Nanobody variants against a Vibrio Mor domain protein

The target is a Mor transcription activator domain-containing protein from Vibrio. Its sequence is: MHNQVTINEVNKKLSSINTKKLPERIQFLIDLVGLNDTYLFVSACSGKKLYIPKNPERSKLRKIVSQHALNIISQHFSGEIIEVPKVENFHRLIRNLIIFDWIEQGRTNGEISHAFELSYRQVVNIKKEHHENTLGITS

The site is largely helical, and the binder is a 117-residue nanobody with this starting sequence: QLQLVESGGGLVQAGGSLRLSCTASGSSGAMGWFRQGPGKEREFVASIHIRRGSPYYVDSVKGRFTISRDNAKNTLYLQMNSLKSEDTAVYYCAAGRSLNDGDFDHWGKGTRVTVSS

Predicted complex (target, then binder):
């Protein structure tokens, strides 16, 4: 995460994402184990097909998520192979939150486009989303 | 402010059954039961996600305890069967955002369960 999305910025922004914009499979995981443990799981196993053993002590997740999250995942998915969602689903939302901060700081479309490696059209669309969010708040 | 009121605790012989109830004044993402035995720290027992209906149990009660909810009455239940002396504890109803015990942030006052041998 080197394109203005650092580990520290992820930690600051994670709690602020609108989880309703995440895919249903990620929302389901959040409902089971919470936002933080879901992010840790998805980040460590992004895009992989993962076997979930019946015994949590044998799980790859043992050193990745909290003990309670491990137990919940093992109990729910026992003996299944699951396809882990891609972590980019989180990083795209976090990136946009960082871009919203840059917009509030008065950074230009060119500065944002260059720093985040986005097209001008993508930047314009993100600014439109931010504007719509602020109007909804003022209503 | 979410309020949780437990009931149904009491004295029961080993091998017996009890049903705990918890009435909530509002809604939450998940509800659950914790317990604190004599001289022990509070521990997780069971939880259920309200919208998903997904239950989760600690291993020591799986197969003996059943968590359920009556959505119309806003009431959480814990059916406790095959009770053992080690199940003696104060049982607390809790509410939170997910099944994860770290996400529970509203608590009842508790109801005492004593299992005699």
């Amino acid at each position: 995460m080197h394109n203005q999305v650092t580990i520290n910025e992820v930690n600051k922004k994670l709690s602020s994402i609108n989880t309703k914009k995440l895919p249903e499979r990620i929302q389901f995981l959040i409902d089971l184990v919470g936002l933080n443990d879901t992010y840790l799981f998805v980040s460590a196993c992004s895009g992989k097909k993962l076997y979930i053993p019946k015994n949590p002590e044998r799980s790859k997740l043992r050193k990745i998520v909290s003990q309670h999250a491990l137990n919940i995942i093992s109990q729910h998915f026992s003996g299944e192979i699951i396809e882990v969602p891609k972590v980019e689903n989180f990083h795209r939302l976090i990136r946009n939150l960082i871009i919203f901060d840059w917009i509030e700081q008065g950074r230009t479309n060119g500065e944002i486009s260059h720093a985040f490696e986005l097209s001008y059209r993508q930047v314009v669309n993100i600014k439109k989303e931010h504007h719509e969010n602020t109007l909804g708040i003022t209503s | 402010q979410l309020q949780l009121v437990e009931s149904g605790g009491g004295l029961v012989q080993a091998g017996g059954s009890l049903r705990l109830s918890c009435t909530a004044s509002g809604s939450s993402g998940a509800m659950g039961w914790f317990r604190q035995g004599p001289g022990k720290e509070r521990e997780f027992v069971a939880s259920i996600h309200i919208r998903r209906g997904s239950p989760y149990y600690v291993d020591s009660v799986k197969g003996r305890f059943t968590i359920s909810r009556d959505n119309a009455k806003n009431t959480l239940y814990l059916q406790m069967n095959s009770l053992k002396s080690e199940d003696t504890a104060v049982y607390y109803c809790a509410a939170g955002r997910s099944l994860n015990d770290g996400d529970f942030d509203h608590w009842g006052k508790g109801t005492r369960v004593t299992v005699s041998s």

Numbering is sequential along each chain and follows no antibody scheme. One stretch of the site runs from target E24 to D37 and mixes acidic and hydrophobic side chains, while the other runs from target S66 to H76. All structures and effects described here are computed predictions, with no laboratory measurement behind them. Each variant is made from and compared with the best design so far, called the parent.

The R52→I/Y56→F variant is expected to bind more tightly than the starting design. Binder R52 forms salt bridges with target E24 and D31 and rests against F28 and D31. Isoleucine gives up the salt bridges, keeps the packing and also reaches target L32. Binder F56 retains the tyrosine's contacts with target N71, I72 and Q75 and adds H68. Elsewhere, binder R51 now touches target D31, and binder P55 and D101 gain backbone hydrogen bonds to target Q75 and H68, respectively. Neither mutation can be credited alone, and both are carried forward.

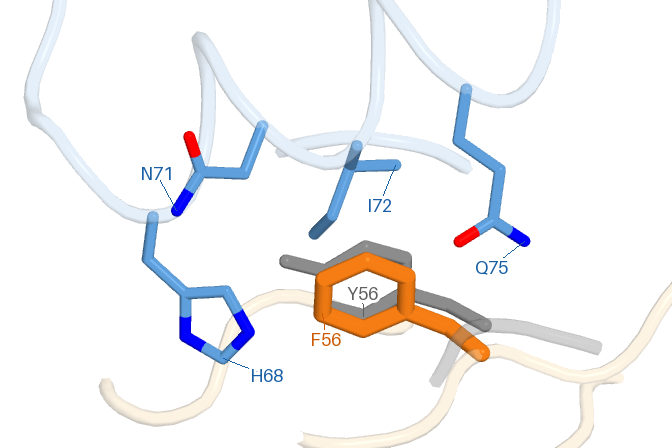
Y56→F is shown with target H68, N71, I72 and Q75, with the old side chain gray, the new one orange and target residues blue. Here and below, any dashes link polar atoms that lie close in one sampled model; some don't hold up in repeat predictions, and the text doesn't count them.

With H49→Y/S98→A/N100→R, the binder is predicted to grip the target far less well. In the parent, H49 and S98 lie against target D31, binder S98 hydrogen-bonds to the target G34 backbone, and binder N100 bonds to target D37 and the V33 backbone. The variant has no reliable pose. Losing a hydroxyl and enlarging two side chains plausibly disrupts this polar network.

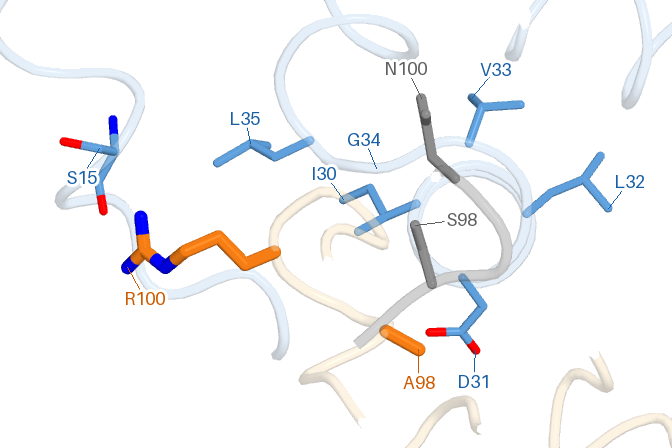
N100→R and S98→A are laid onto the parent's pose near target I30 through L35.

What P55→T produces is much weaker predicted binding. Binder P55 makes a backbone hydrogen bond to target Q75, and the threonine variant cannot be placed with confidence. Threonine could in principle make the same bond, so the contacts do not explain the loss.

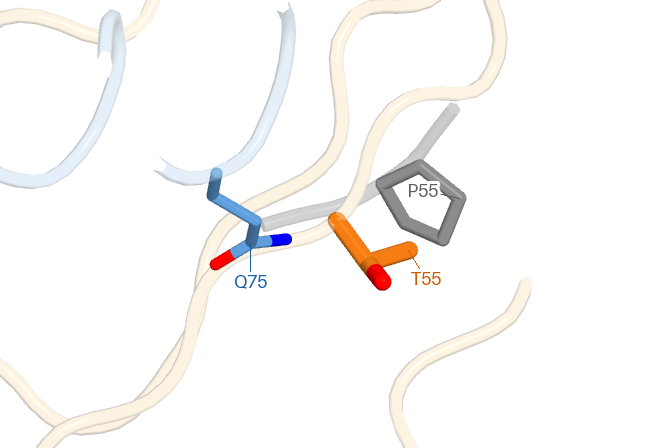
P55→T is shown with target Q75.

One would expect the S98→R/L99→P/D101→G variant to bind far more weakly than the parent. Binder L99 packs against target L32 and I72 and pairs its backbone with that of target D31, while binder S98 and D101 hold target G34 and H68. No dependable complex emerges. Proline lacks an amide hydrogen, arginine adds bulk and glycine adds flexibility, and any of these could unsettle the loop.

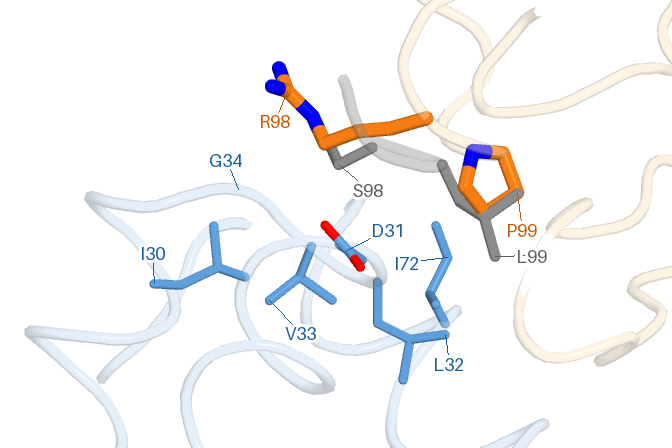
S98→R and L99→P are shown with target I30 through G34 and I72.

With R97→F/S98→D/D103→I, the modelled grip is far worse. Binder R97 only grazes target T19 and D31, and binder D103 only grazes target V33 through L35. Aspartate at binder position 98 would sit beside target D31, so charge repulsion is a possible cause, although the pose is uncertain and the three effects cannot be separated.

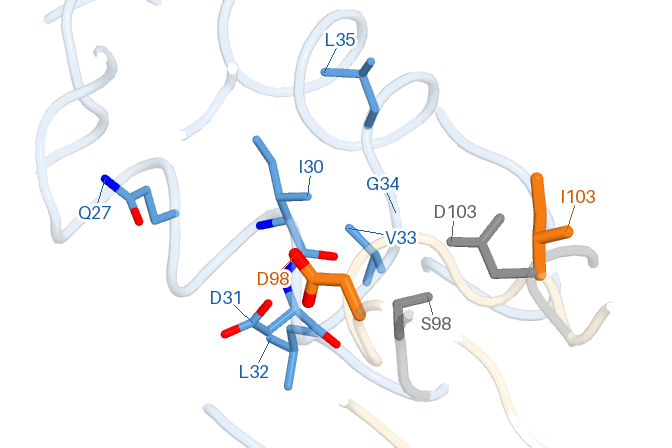
S98→D and D103→I are laid onto the parent's pose near target Q27 and I30 through L35.

P55→T/F56→Y/D101→E produces much weaker predicted binding. In the parent, these positions contact the target helix bearing H68, N71, I72 and Q75, whereas the variant has no trustworthy placement. P55→T alone causes a large loss in this parent, so the result says little about the other two mutations.

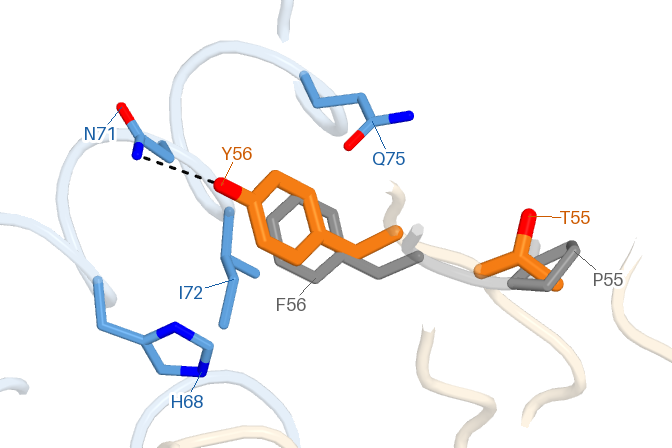
F56→Y and P55→T are shown with target H68, N71, I72 and Q75.

The D101→E variant is expected to bind about as tightly as the parent. Glutamate keeps the negative charge and adds one methylene. It still lies against target H68 and hydrogen-bonds to it, though no longer through the backbone. The position appears to tolerate either acid, and the parent keeps D101.

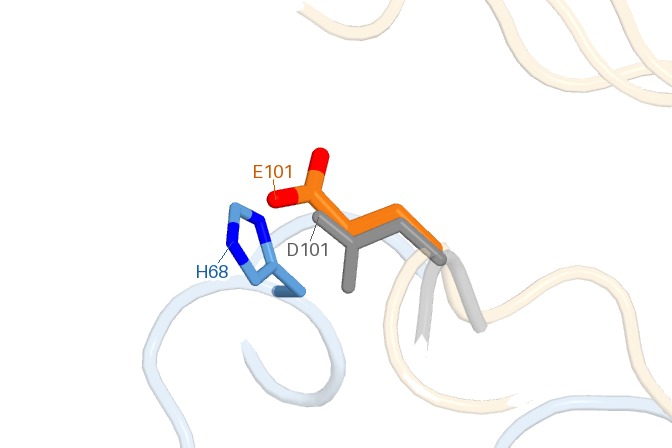
D101→E is shown with target H68.

With I52→R/D101→E, the binder is predicted to hold the target less well. Binder R52 regains its salt bridges to target E24 and D31 but lacks the isoleucine's contact with target L32, while binder E101 preserves the contacts with target H68. Binder R51 no longer touches target D31, and binder P55 loses its bond to target Q75. The salt bridges apparently do not offset these losses.

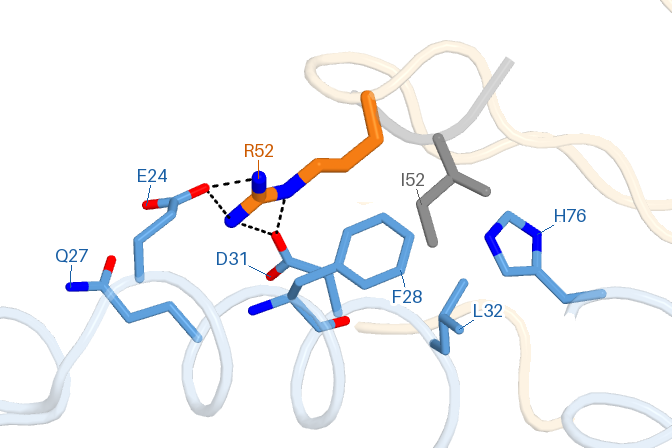
I52→R is shown with target E24, Q27, F28, D31, L32 and H76.

What P55→T/D101→E produces is a large drop in predicted binding. The parent's backbone bonds to target Q75 and H68 cannot be assessed in the variant, whose placement is unreliable. Glutamate, roughly neutral alone, evidently does not compensate for the threonine.

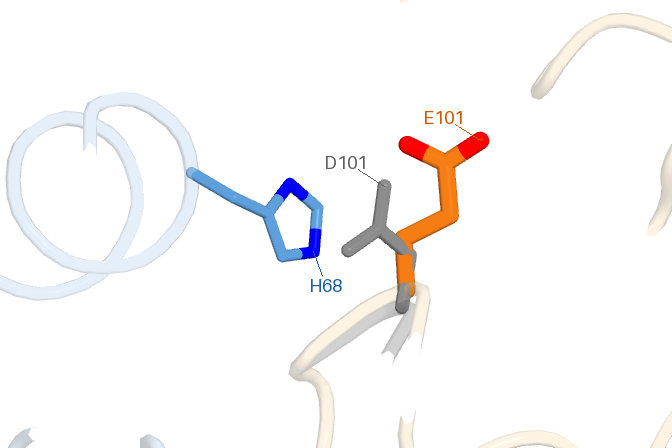
The D101→E mutation is shown beside target H68.

One would expect the I52→A/N100→L/D101→R variant to bind much more weakly than the parent. No clear pose is found. Alanine would offer less surface to target F28, D31 and L32, leucine cannot make the asparagine's side-chain bonds to target V33 and D37, and arginine reverses the charge beside target H68. Each could contribute.

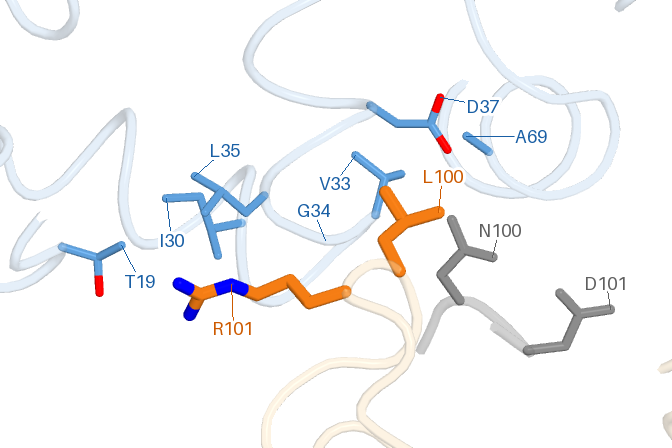
N100→L and D101→R are laid onto the parent's pose near target V33, G34, L35, D37 and A69.

With I52→R/P55→T/D101→E, the binder is predicted to grip the target better, and this variant becomes the parent. Binder R52 forms salt bridges with target E24 and D31, while binder T55 and E101 keep the backbone bonds to target Q75 and H68. Binder N100 gains a backbone-to-backbone bond with target L32, although binder R51 loses contact with target D31.

The mutations depend on one another, since omitting either I52→R or P55→T gives a predicted loss. Threonine is unfavorable alongside I52 but favorable alongside R52 and E101. One reading is that it lets the arginine's salt bridges coexist with the bond to target Q75, which the corresponding proline variant lacks.

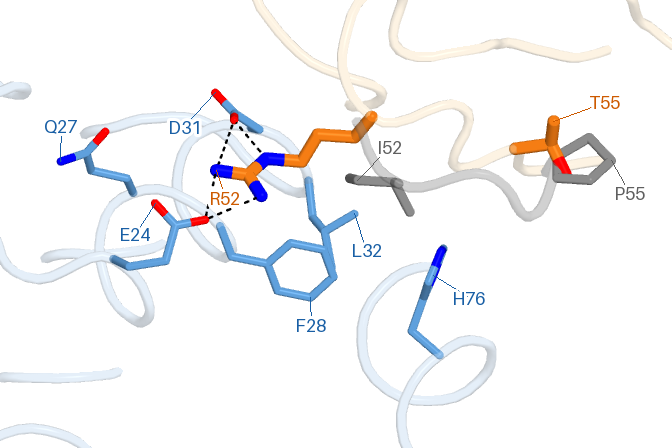
I52→R and P55→T are shown with target E24, Q27, F28, D31, L32 and H76.

N100→G produces far weaker predicted binding. Besides its backbone bond to target L32, binder N100 rests on target V33 and hydrogen-bonds to that residue's backbone and to target D37. Glycine removes the side chain and loosens the loop, which may explain why no convincing complex is obtained.

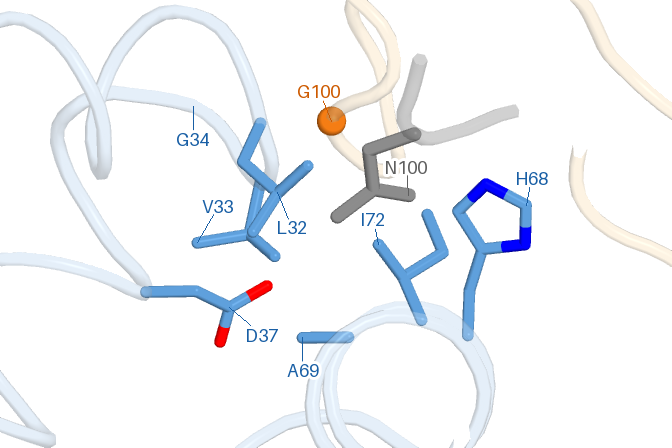
N100→G is shown with target L32, V33, G34, D37 and H68.

The H49→Y/R52→K variant is expected to bind far more weakly than the parent. Both parent residues press against target D31, and the variant's pose is unresolved. Lysine keeps the positive charge but may not span target E24 and D31 as arginine's broad guanidinium does, and tyrosine may crowd the site. Neither mutation is tested alone.

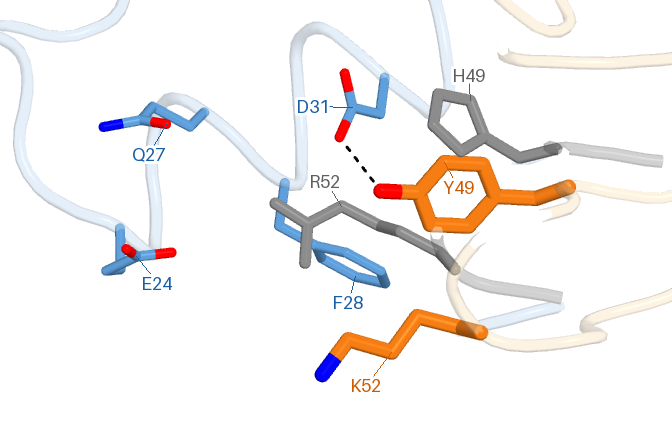
R52→K and H49→Y are shown with target E24, Q27, F28 and D31.

With L99→I, the computed grip is far worse. Binder L99 pairs its backbone with target D31 and L32 and sets its side chain against target L32 and I72. Isoleucine is similar in size and hydrophobicity, yet yields no reliable pose. Its branch lies closer to the backbone, which suggests that exact shape matters here.

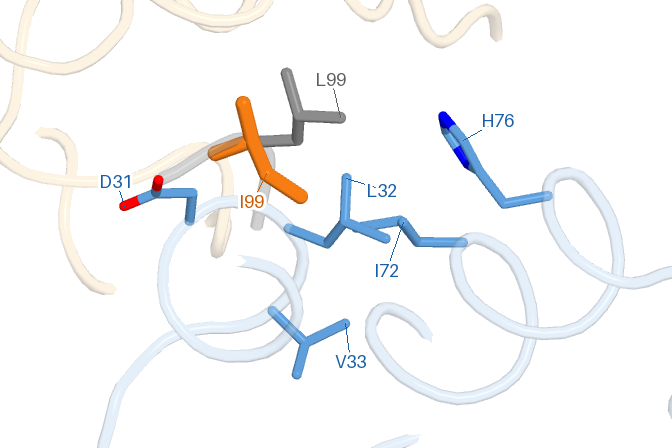
L99→I is laid onto the parent's pose near target D31, L32, V33, I72 and H76.

What R52→E produces is a steep loss of predicted affinity. An acid replaces the arginine that bridges target E24 and D31, and the binder can no longer be placed with assurance. Because uncharged isoleucine serves here in an earlier parent, repulsion probably adds to the cost of losing the salt bridges.

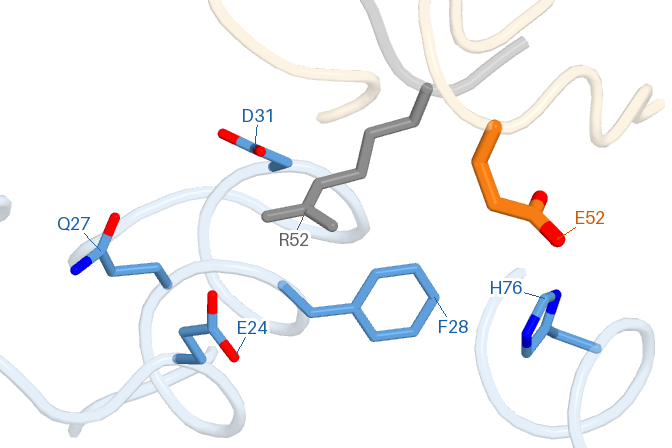
R52→E is shown with target E24, Q27, F28, D31 and H76.

One would expect the F56→I/E101→Y variant to bind much more weakly than the parent. Binder F56 covers target H68, N71, I72 and Q75, and binder E101 also engages target H68. The variant's contacts are uncertain. Loss of the flat ring at position 56, replacement of the acid by a bulky ring at 101, or both may be responsible.

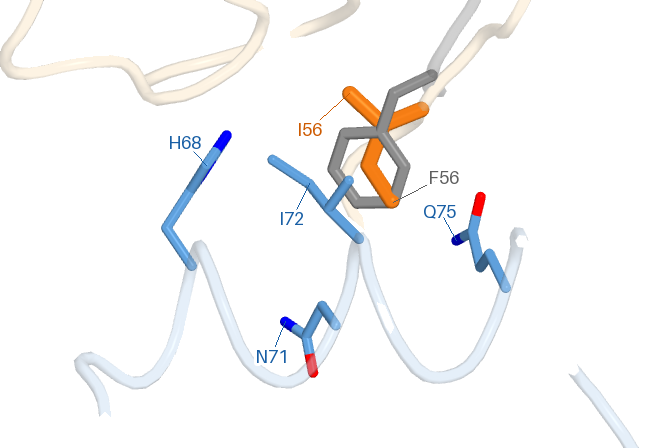
F56→I is shown with target H68, N71, I72 and Q75.

With G29→D, the binder is predicted to grip the target better, and the mutation is carried forward. Neither glycine nor aspartate at binder position 29 touches the target consistently, so direct contacts do not explain the gain. An indirect effect on loop conformation is possible.

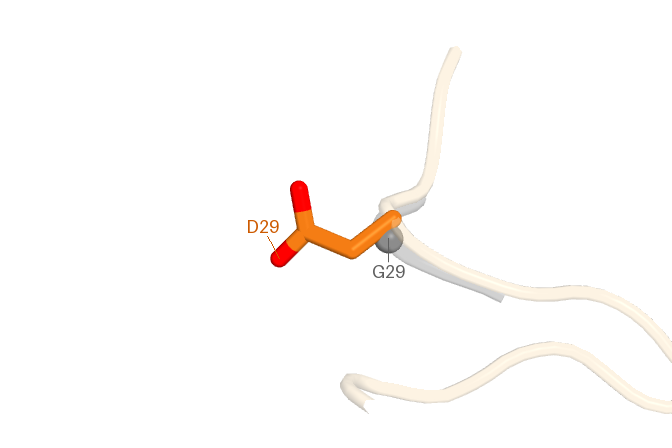
G29→D is shown with no target residue close enough to be drawn.

N100→Y produces much weaker predicted binding. Tyrosine keeps the backbone bond to target L32 and lies against target V33 and H68, but loses the hydrogen bonds that asparagine makes in this parent to target D37, H68 and the V33 backbone. Binder E101 also loses its backbone bond to target H68. Aromatic packing seems a poor substitute for the small amide's bonds.

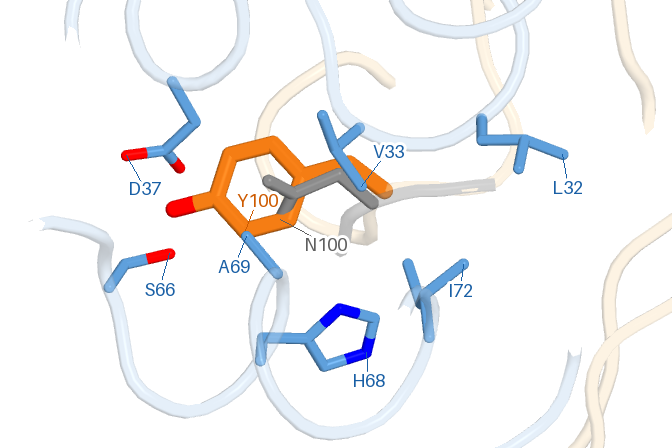
N100→Y is shown with target L32, V33, D37, S66, H68, A69 and I72.

The best design overall carries G29→D/P55→T/Y56→F/D101→E relative to the start and is predicted to bind far more tightly, with a confidently modelled interface. Its sequence is: QLQLVESGGGLVQAGGSLRLSCTASGSSDAMGWFRQGPGKEREFVASIHIRRGSTFYVDSVKGRFTISRDNAKNTLYLQMNSLKSEDTAVYYCAAGRSLNEGDFDHWGKGTRVTVSS

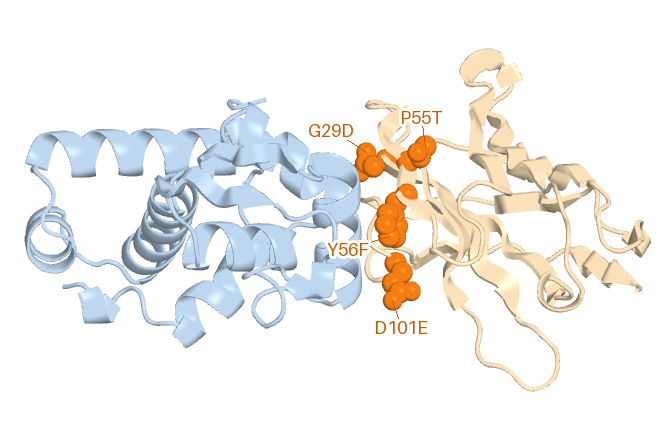
The final complex is shown with the target pale blue, the binder pale orange and side chains that differ from the start as orange spheres.

Against this target, the predictions favor a binder that complements the acidic helix face. Binder R52 bridges target E24 and D31 and packs against F28, and in the final model binder H49 and R51 add a hydrogen bond and a salt bridge to target D31. Arginine at 52 does best with threonine at 55, whereas isoleucine at 52 prefers proline there. Along target D31 to D37, the favored loop has a small polar S98, leucine at 99 for packing and backbone pairing, and asparagine at 100 for several hydrogen bonds, with single mutations supporting the latter two. On the helix from target H68 to Q75, the best model uses aromatic binder residues F44 and F56, a backbone bond from T55 and an acid at 101. Binder D29 helps without steady contact.

The predictions disfavor an acid at binder position 52, isoleucine at 99, glycine or tyrosine at 100, and T55 combined with I52. They also favor choosing positions 52 and 55 as a pair.